# Side-chain replacements in a minibinder against tryptophan synthase

The target is tryptophan synthase from Mesangiospermae.

Target sequence: MCGPNNWGWAFNFQVAFIPYITAGDPDLATTARALKLLDHWGADIIELGLPYSDPFADGPVIQVVPQLSCPIAIFSYYNPISMHKMDWFMSALKDCGVQGLIVPDLPLEESASLRKEATRKNVDLVQLTTPTTEKHRMKAIAEASEGFVYLVSSVGVTGARPSVNPQVQLLLEEIKEVTAKPVAVGFGISKPEHVRQLSLWGADGVIVGSAIVKLLGEANSTEEGLKRVESFMSSLREALP

Starting binder, the first reference: IKEPPGLTFHDKREFSFNKMLWDDMKLRVANLEARGADPGEIQAAKEEAEEFRQDLLEHLEDVEKRQQ

Predicted structure:
Amino acid sequence: MCGPNNWGWAFNFQVAFIPYITAGDPDLATTARALKLLDHWGADIIELGLPYSDPFADGPVIQVVPQLSCPIAIFSYYNPISMHKMDWFMSALKDCGVQGLIVPDLPLEESASLRKEATRKNVDLVQLTTPTTEKHRMKAIAEASEGFVYLVSSVGVTGARPSVNPQVQLLLEEIKEVTAKPVAVGFGISKPEHVRQLSLWGADGVIVGSAIVKLLGEANSTEEGLKRVESFMSSLREALP
Amino acid sequence: IKEPPGLTFHDKREFSFNKMLWDDMKLRVANLEARGADPGEIQAAKEEAEEFRQDLLEHLEDVEKRQQ
């Protein structure tokens, strides 16, 4: 391993771009091609959602993931993980070349056994915090998070809000006071203006999910969807100096 | 607030994030009340939580309409 941690140089000089896609949405062949596209486009990390209880039932996807040059974070819910032995699940992630795991429905207080298995396999268990998380709890989350801290911030639940919640700026400052770990901000990022503002506020990364999933799902063909995703991601990157 | 049945994986991910935000807002109000914080601060936190709750319910209605 040549980088300083599992994430290599993802959190270097510039805001990291972390696109999210769901495996099999709209289909597995599209997912495999989207992974290659986002990697070649220059994604710093790819977040991949796994809806299946067997993380490697997706043949086309499992063949592609080890070929990617950027780090991969798996997004999964706890129940599919717990239905298998955690050791088996973590071994499967490690063997496939996955660097991290995000489990949004597993609170910090219930994460000890999964975190132990992740550490054994050198898979980072990334923790999530929000703008309204109390400070002492936020500190515990940041201390426990591995790799980076995932800051969940609604940018536009209704779609009527053109800007990021100003409380995010204050929280970024607070998190950075208690940890040197990078902070990636996600949920609802869909416009260059969102990226520009988060960058000004000191975010180390931006996580872009629903906009990409929508583009892939609405496209008339895989090729059209991939072109739209690439154009969209480029428009977001152009917002940065 | 309960997760609607039959969500796609992506809509479920969005719900998980919204629930996390909502749960933290509720916890913040409860903690302010427990420590006897300024009544104005408590009321402001409650109003913020109610505004979010209404936005979330409206969003969930839109999601359910898409499933039809």

All structures, and all effects of a replacement on binding, are computed rather than measured.

## E48Q

With E48Q, in the binder's second helix, predicted affinity increases. Glutamate only grazes the target's Gln167, while glutamine brushes both Asn165 and Gln167. A neutral amide may suit these neighbours better, but such light contacts explain little, and some packing is lost elsewhere. This variant becomes the reference.

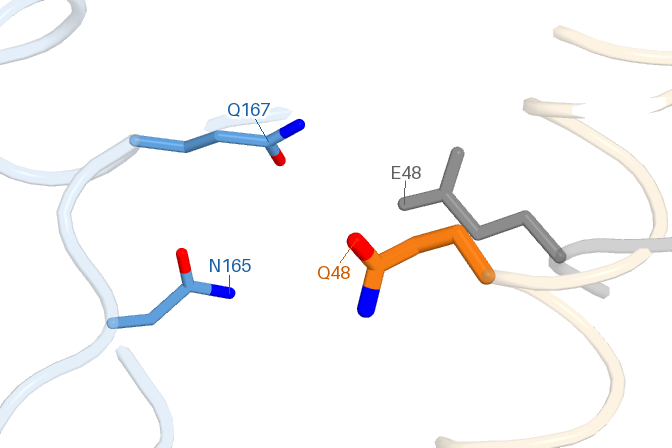
E48Q beside target Asn165 and Gln167, with the old side chain gray, the new one orange and target residues blue. These views use one predicted model apiece and draw its polar contacts as dashes; the description keeps to bonds found in a majority of the models.

## K12I

K12I, in the first helix, is predicted to be harmful. Both lysine and isoleucine rest against the target's Tyr77 and share a backbone hydrogen bond with it, so the contacts do not explain the loss. The binder keeps Lys12.

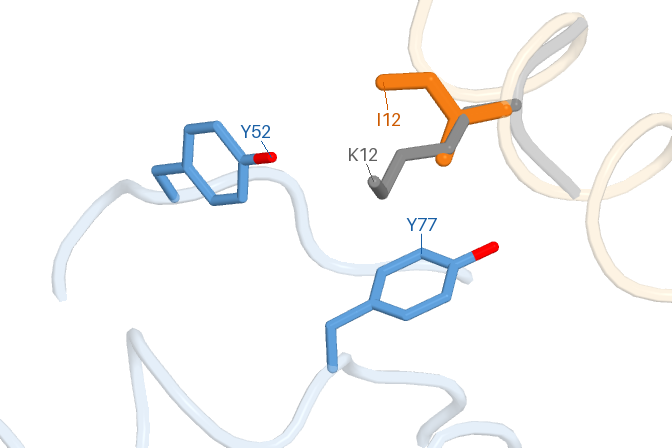
K12I beside target Tyr52 and Tyr77.

## R13I

Computed binding goes down sharply with R13I. The binder's Arg13, on the first helix, lies against the target's Tyr20 and Phe75, forms a salt bridge with Glu47 and hydrogen-bonds to Tyr150. Isoleucine keeps the aromatic neighbours but can make neither polar interaction, which probably accounts for the drop. Arginine stays.

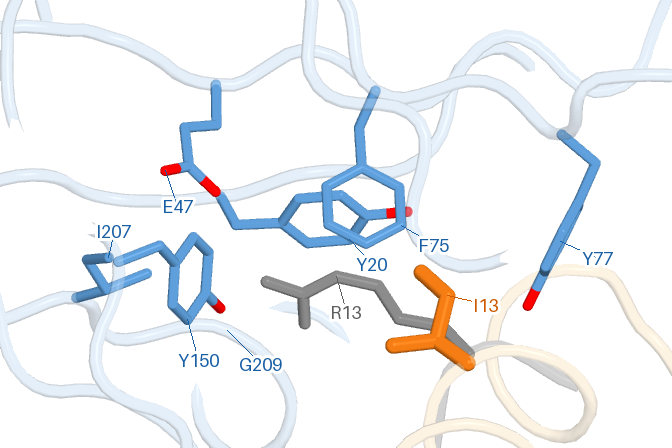
R13I among target Tyr20, Glu47, Phe75, Tyr77 and Tyr150.

## L21T

Predicted affinity is lower for L21T. Leucine reaches from the first helix to the target's Thr130, Val152, Ser153, Ser154 and Phe187. The shorter, more polar threonine gives up this packing, and a new backbone hydrogen bond to the target's Thr132 apparently does not compensate. The reference is unchanged.

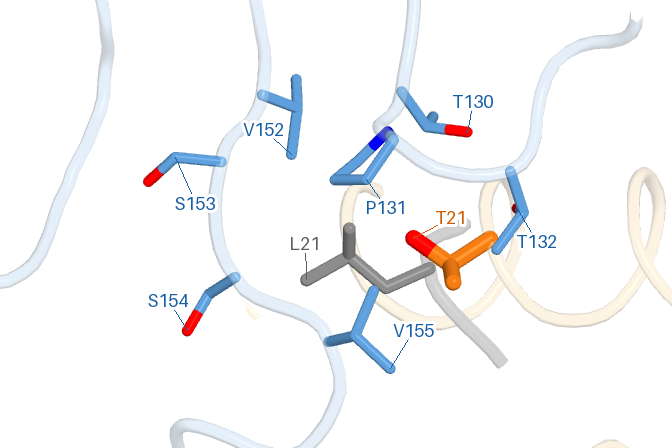
L21T near target Thr130, Thr132, Val152 and Ser154.

## L21F

With L21F, predicted affinity decreases. Phenylalanine keeps leucine's partners and adds the target's Pro131 and a backbone hydrogen bond to Thr132, yet the binder's Ser16, Met20 and Asp24 each lose some of their original packing. The ring may be too bulky to fit without disturbing them. Leucine is retained.

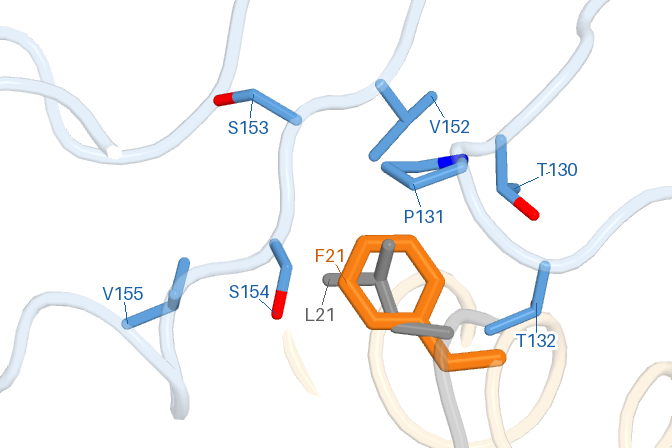
L21F near target Thr130, Pro131, Thr132 and Val152.

## M25A and F52Y

Together, M25A and F52Y are predicted to be helpful. On the first helix, alanine maintains methionine's contact with the target's Thr132 and gains a backbone hydrogen bond to it. On the second, tyrosine skims the target's Thr132 and Ser154, as phenylalanine does, and also Pro131. A smaller residue at binder position 25 may let the backbone approach more closely, but neither replacement is tested alone. Both enter the reference.

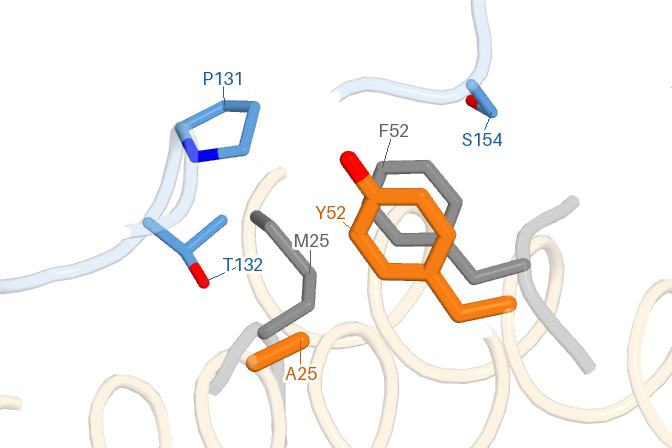
M25A and F52Y beside target Pro131, Thr132 and Ser154.

## A25N and Y52S

Combining A25N with Y52S leaves computed binding about the same. Asparagine hydrogen-bonds to the target's Thr132 but lacks alanine's packing, and serine has no lasting contact. The binder's Gln48 gains a hydrogen bond to the target's Gln167. Gains and losses may cancel, and the pair is not carried forward.

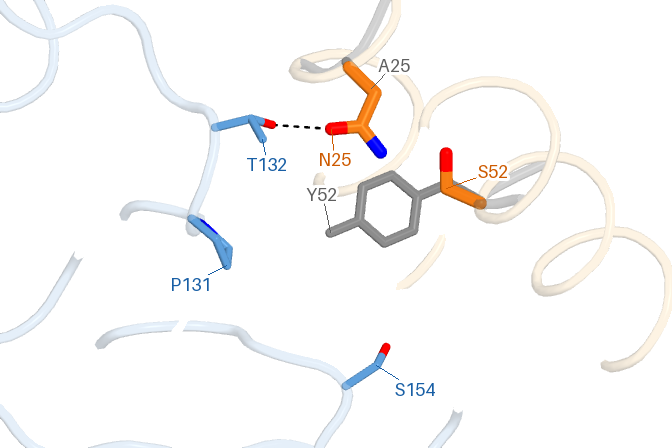
A25N and Y52S beside target Pro131, Thr132 and Ser154.

## R13M

The R13M variant has a far lower predicted affinity and is set aside. Long and flexible, methionine still lies against the target's Tyr20 and Phe75, but the links to Glu47 and Tyr150 disappear. The binder's Ser16 also loses its hold on the target's Tyr77. Length without arginine's charged tip seems insufficient.

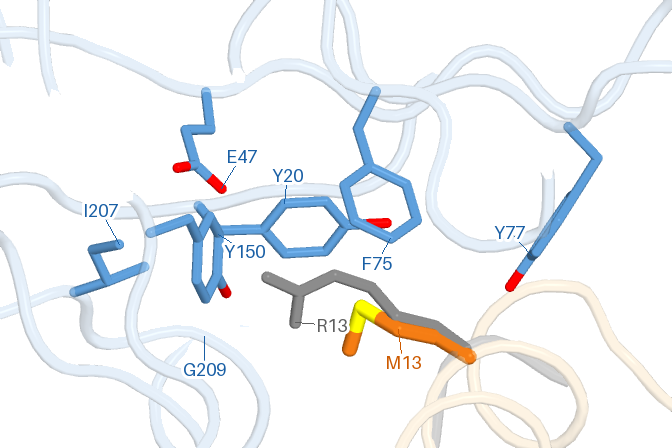
R13M among target Tyr20, Glu47, Phe75, Tyr77 and Tyr150.

## F17L

F17L, in the first helix, is predicted to be harmless, though no improvement. Phenylalanine touches the target's Phe75, Tyr150, Val152 and Phe187, whereas leucine reaches only Val152 and Phe187. That remaining hydrophobic contact may be the part that matters. The reference keeps Phe17.

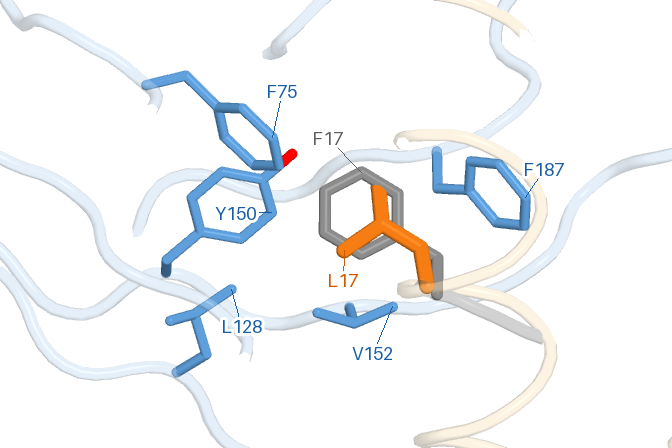
F17L among target Phe75, Leu128, Tyr150, Val152 and Phe187.

## R13H

Predicted affinity decreases steeply with R13H. Histidine preserves contact with the target's Tyr20 and Phe75 but bonds to neither Glu47 nor Tyr150. Although polar, it is shorter than arginine and mostly uncharged at neutral pH, which probably makes it a poor substitute. The reference stands.

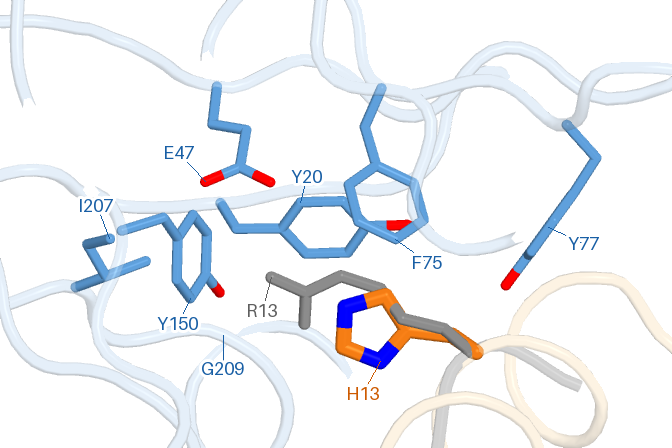
R13H among target Tyr20, Glu47, Phe75 and Tyr150.

## R13P and A25L

When R13P accompanies A25L, computed binding goes down greatly. Of arginine's target partners, proline retains only Phe75, while leucine touches Thr132 without alanine's backbone hydrogen bond. The binder shifts on the target, and its Phe9 and His10 lose contacts. Proline's tendency to disrupt helices may compound the missing salt bridge, though the two effects are not separated from that of A25L. Neither replacement is kept.

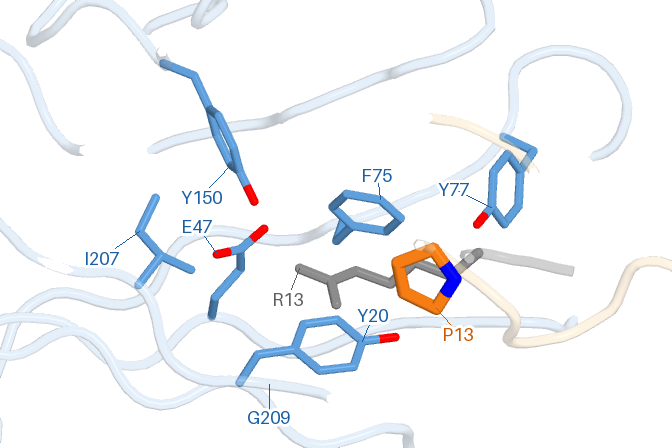
R13P among target Tyr20, Glu47, Phe75 and Tyr150.

## Q43E

Predicted affinity is essentially unchanged by Q43E. Neither side chain at this second-helix position engages the target consistently, so the added charge probably has little to act on. The binder keeps Gln43.

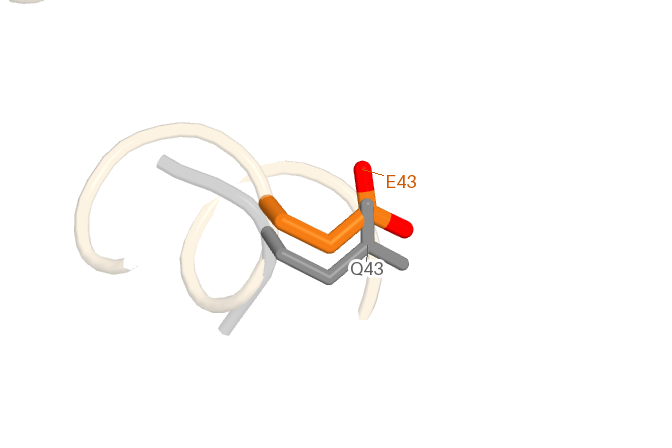
Q43E, with no target residue close enough to be drawn.

## F9A

The first-helix replacement F9A is predicted to be harmful. Phenylalanine nestles among the target's Thr22, Gly49, Leu50, Pro51, Phe75 and Tyr77. Alanine reaches only Pro51 and presumably leaves this largely nonpolar pocket underfilled, so the ring stays.

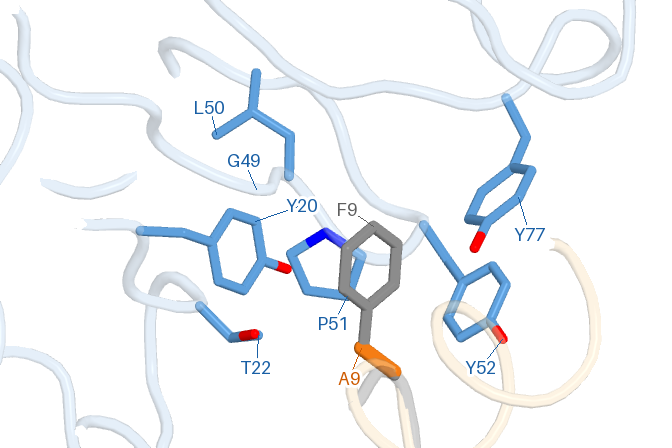
F9A among target Thr22, Gly49, Leu50, Pro51 and Tyr77.

## D62E

Computed binding holds about level with D62E, in the second helix. Aspartate has no stable target contact, and the longer glutamate just reaches the target's Thr158. A salt bridge also appears between the binder's Glu51 and the target's Arg161, without evident benefit. The variant is not adopted.

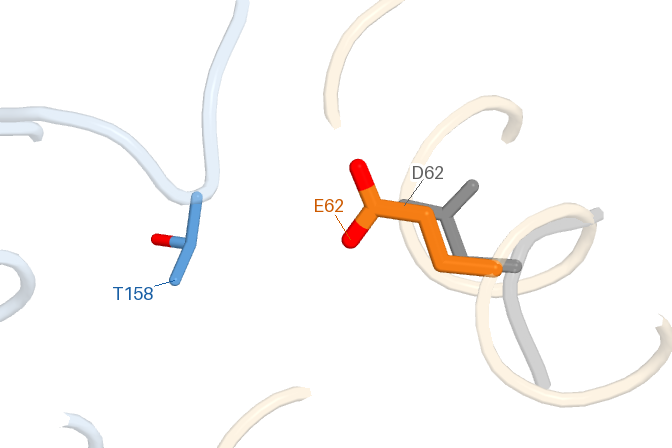
D62E beside target Thr158.

## K12I and A25K

For K12I with A25K, predicted affinity is far lower. Isoleucine still meets the target's Tyr77, but here without the backbone hydrogen bond. The new lysine loses alanine's hold on the target's Thr132 and merely grazes Pro131 and Gln167. K12I alone costs less, which suggests that A25K adds to the harm, although that comparison involves an earlier reference. Both are dropped.

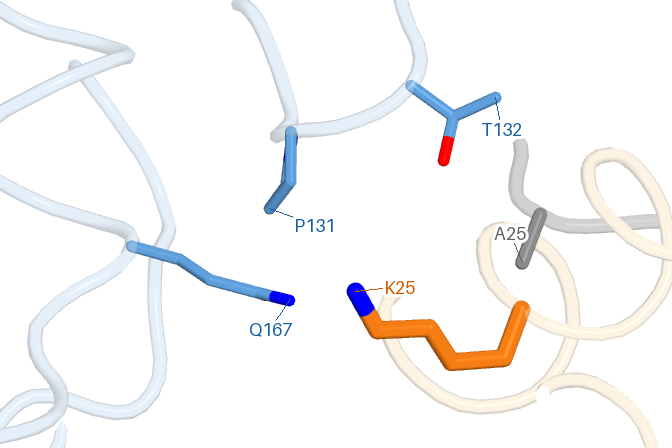
A25K near target Pro131, Thr132 and Gln167.

## M20S

With M20S, computed binding goes down. Methionine extends from the first helix across the target's Pro104, Leu128, Thr130 and Val152, while serine scarcely reaches Thr130. Uncovering this mostly hydrophobic patch is the likely cost, and the binder retains Met20.

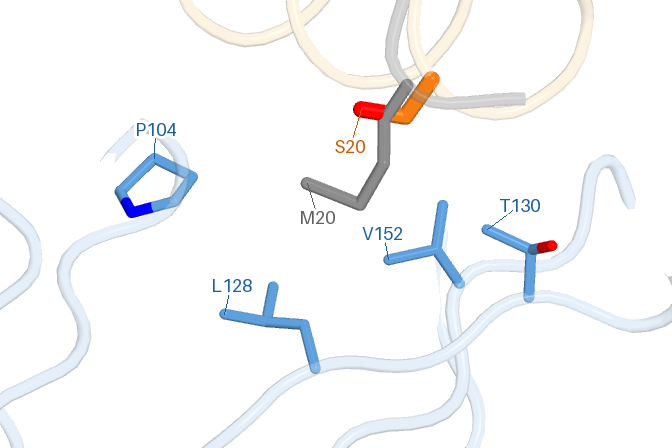
M20S among target Pro104, Leu128, Thr130 and Val152.

## R13M and E58V

Pairing R13M with E58V is predicted to be very harmful. Methionine again forfeits the bonds to the target's Glu47 and Tyr150, and valine, on the second helix, loses glutamate's faint contact with the target's Thr158. R13M alone produces a large drop, so it probably dominates here. Neither is retained.

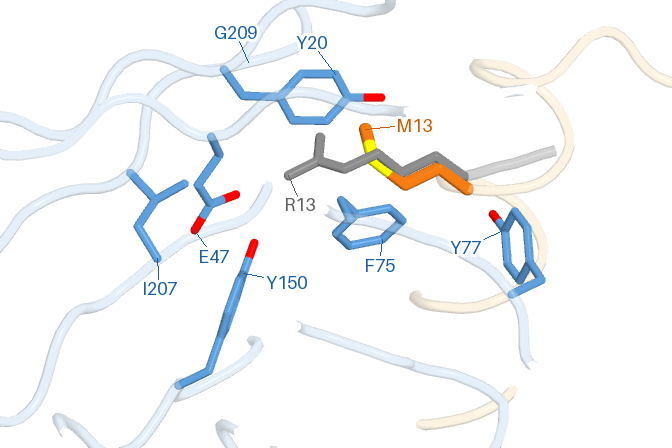
R13M among target Tyr20, Glu47, Phe75, Tyr77 and Tyr150.

## The final design: M25A, E48Q and F52Y

The best variant carries M25A, E48Q and F52Y, and its predicted affinity is far higher than that of the starting binder.

Final sequence: IKEPPGLTFHDKREFSFNKMLWDDAKLRVANLEARGADPGEIQAAKEQAEEYRQDLLEHLEDVEKRQQ

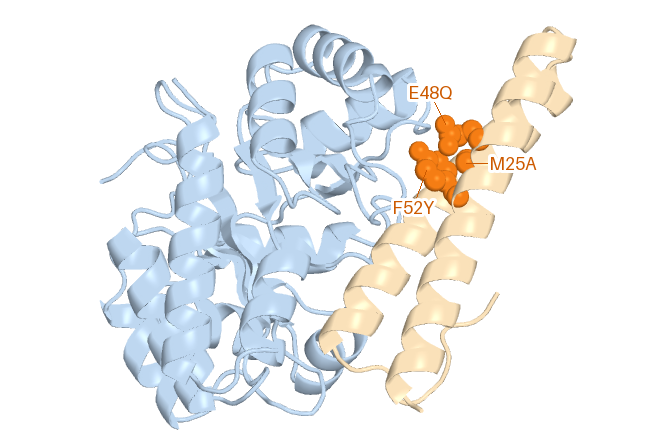
The whole final complex, with the target pale blue, the binder pale orange and side chains that differ from the start as orange spheres.

## What the target wants from a binder

The predictions favor an interface carried by the binder's first helix. Its most demanding tested position is Arg13, which combines packing against aromatic rings with bonds to the target's Glu47 and Tyr150. Every variant lacking it has a far lower predicted affinity.

Around that arginine, the predictions favor well-fitted hydrophobic side chains on the binder: a large ring at position 9, a long nonpolar chain at 20, and leucine rather than threonine or phenylalanine at 21. Position 17 accepts phenylalanine or leucine, and lysine is preferred to isoleucine at 12.

At the margin, the favored binder residues are Gln48 and the pair Ala25 and Tyr52, although Asn25 with Ser52 does about as well. Positions 43 and 62 tolerate glutamate without gain. The changes to avoid are replacing the binder's Arg13, cutting Phe9 or Met20 down to small side chains, resizing Leu21, and introducing Ile12, especially together with Lys25.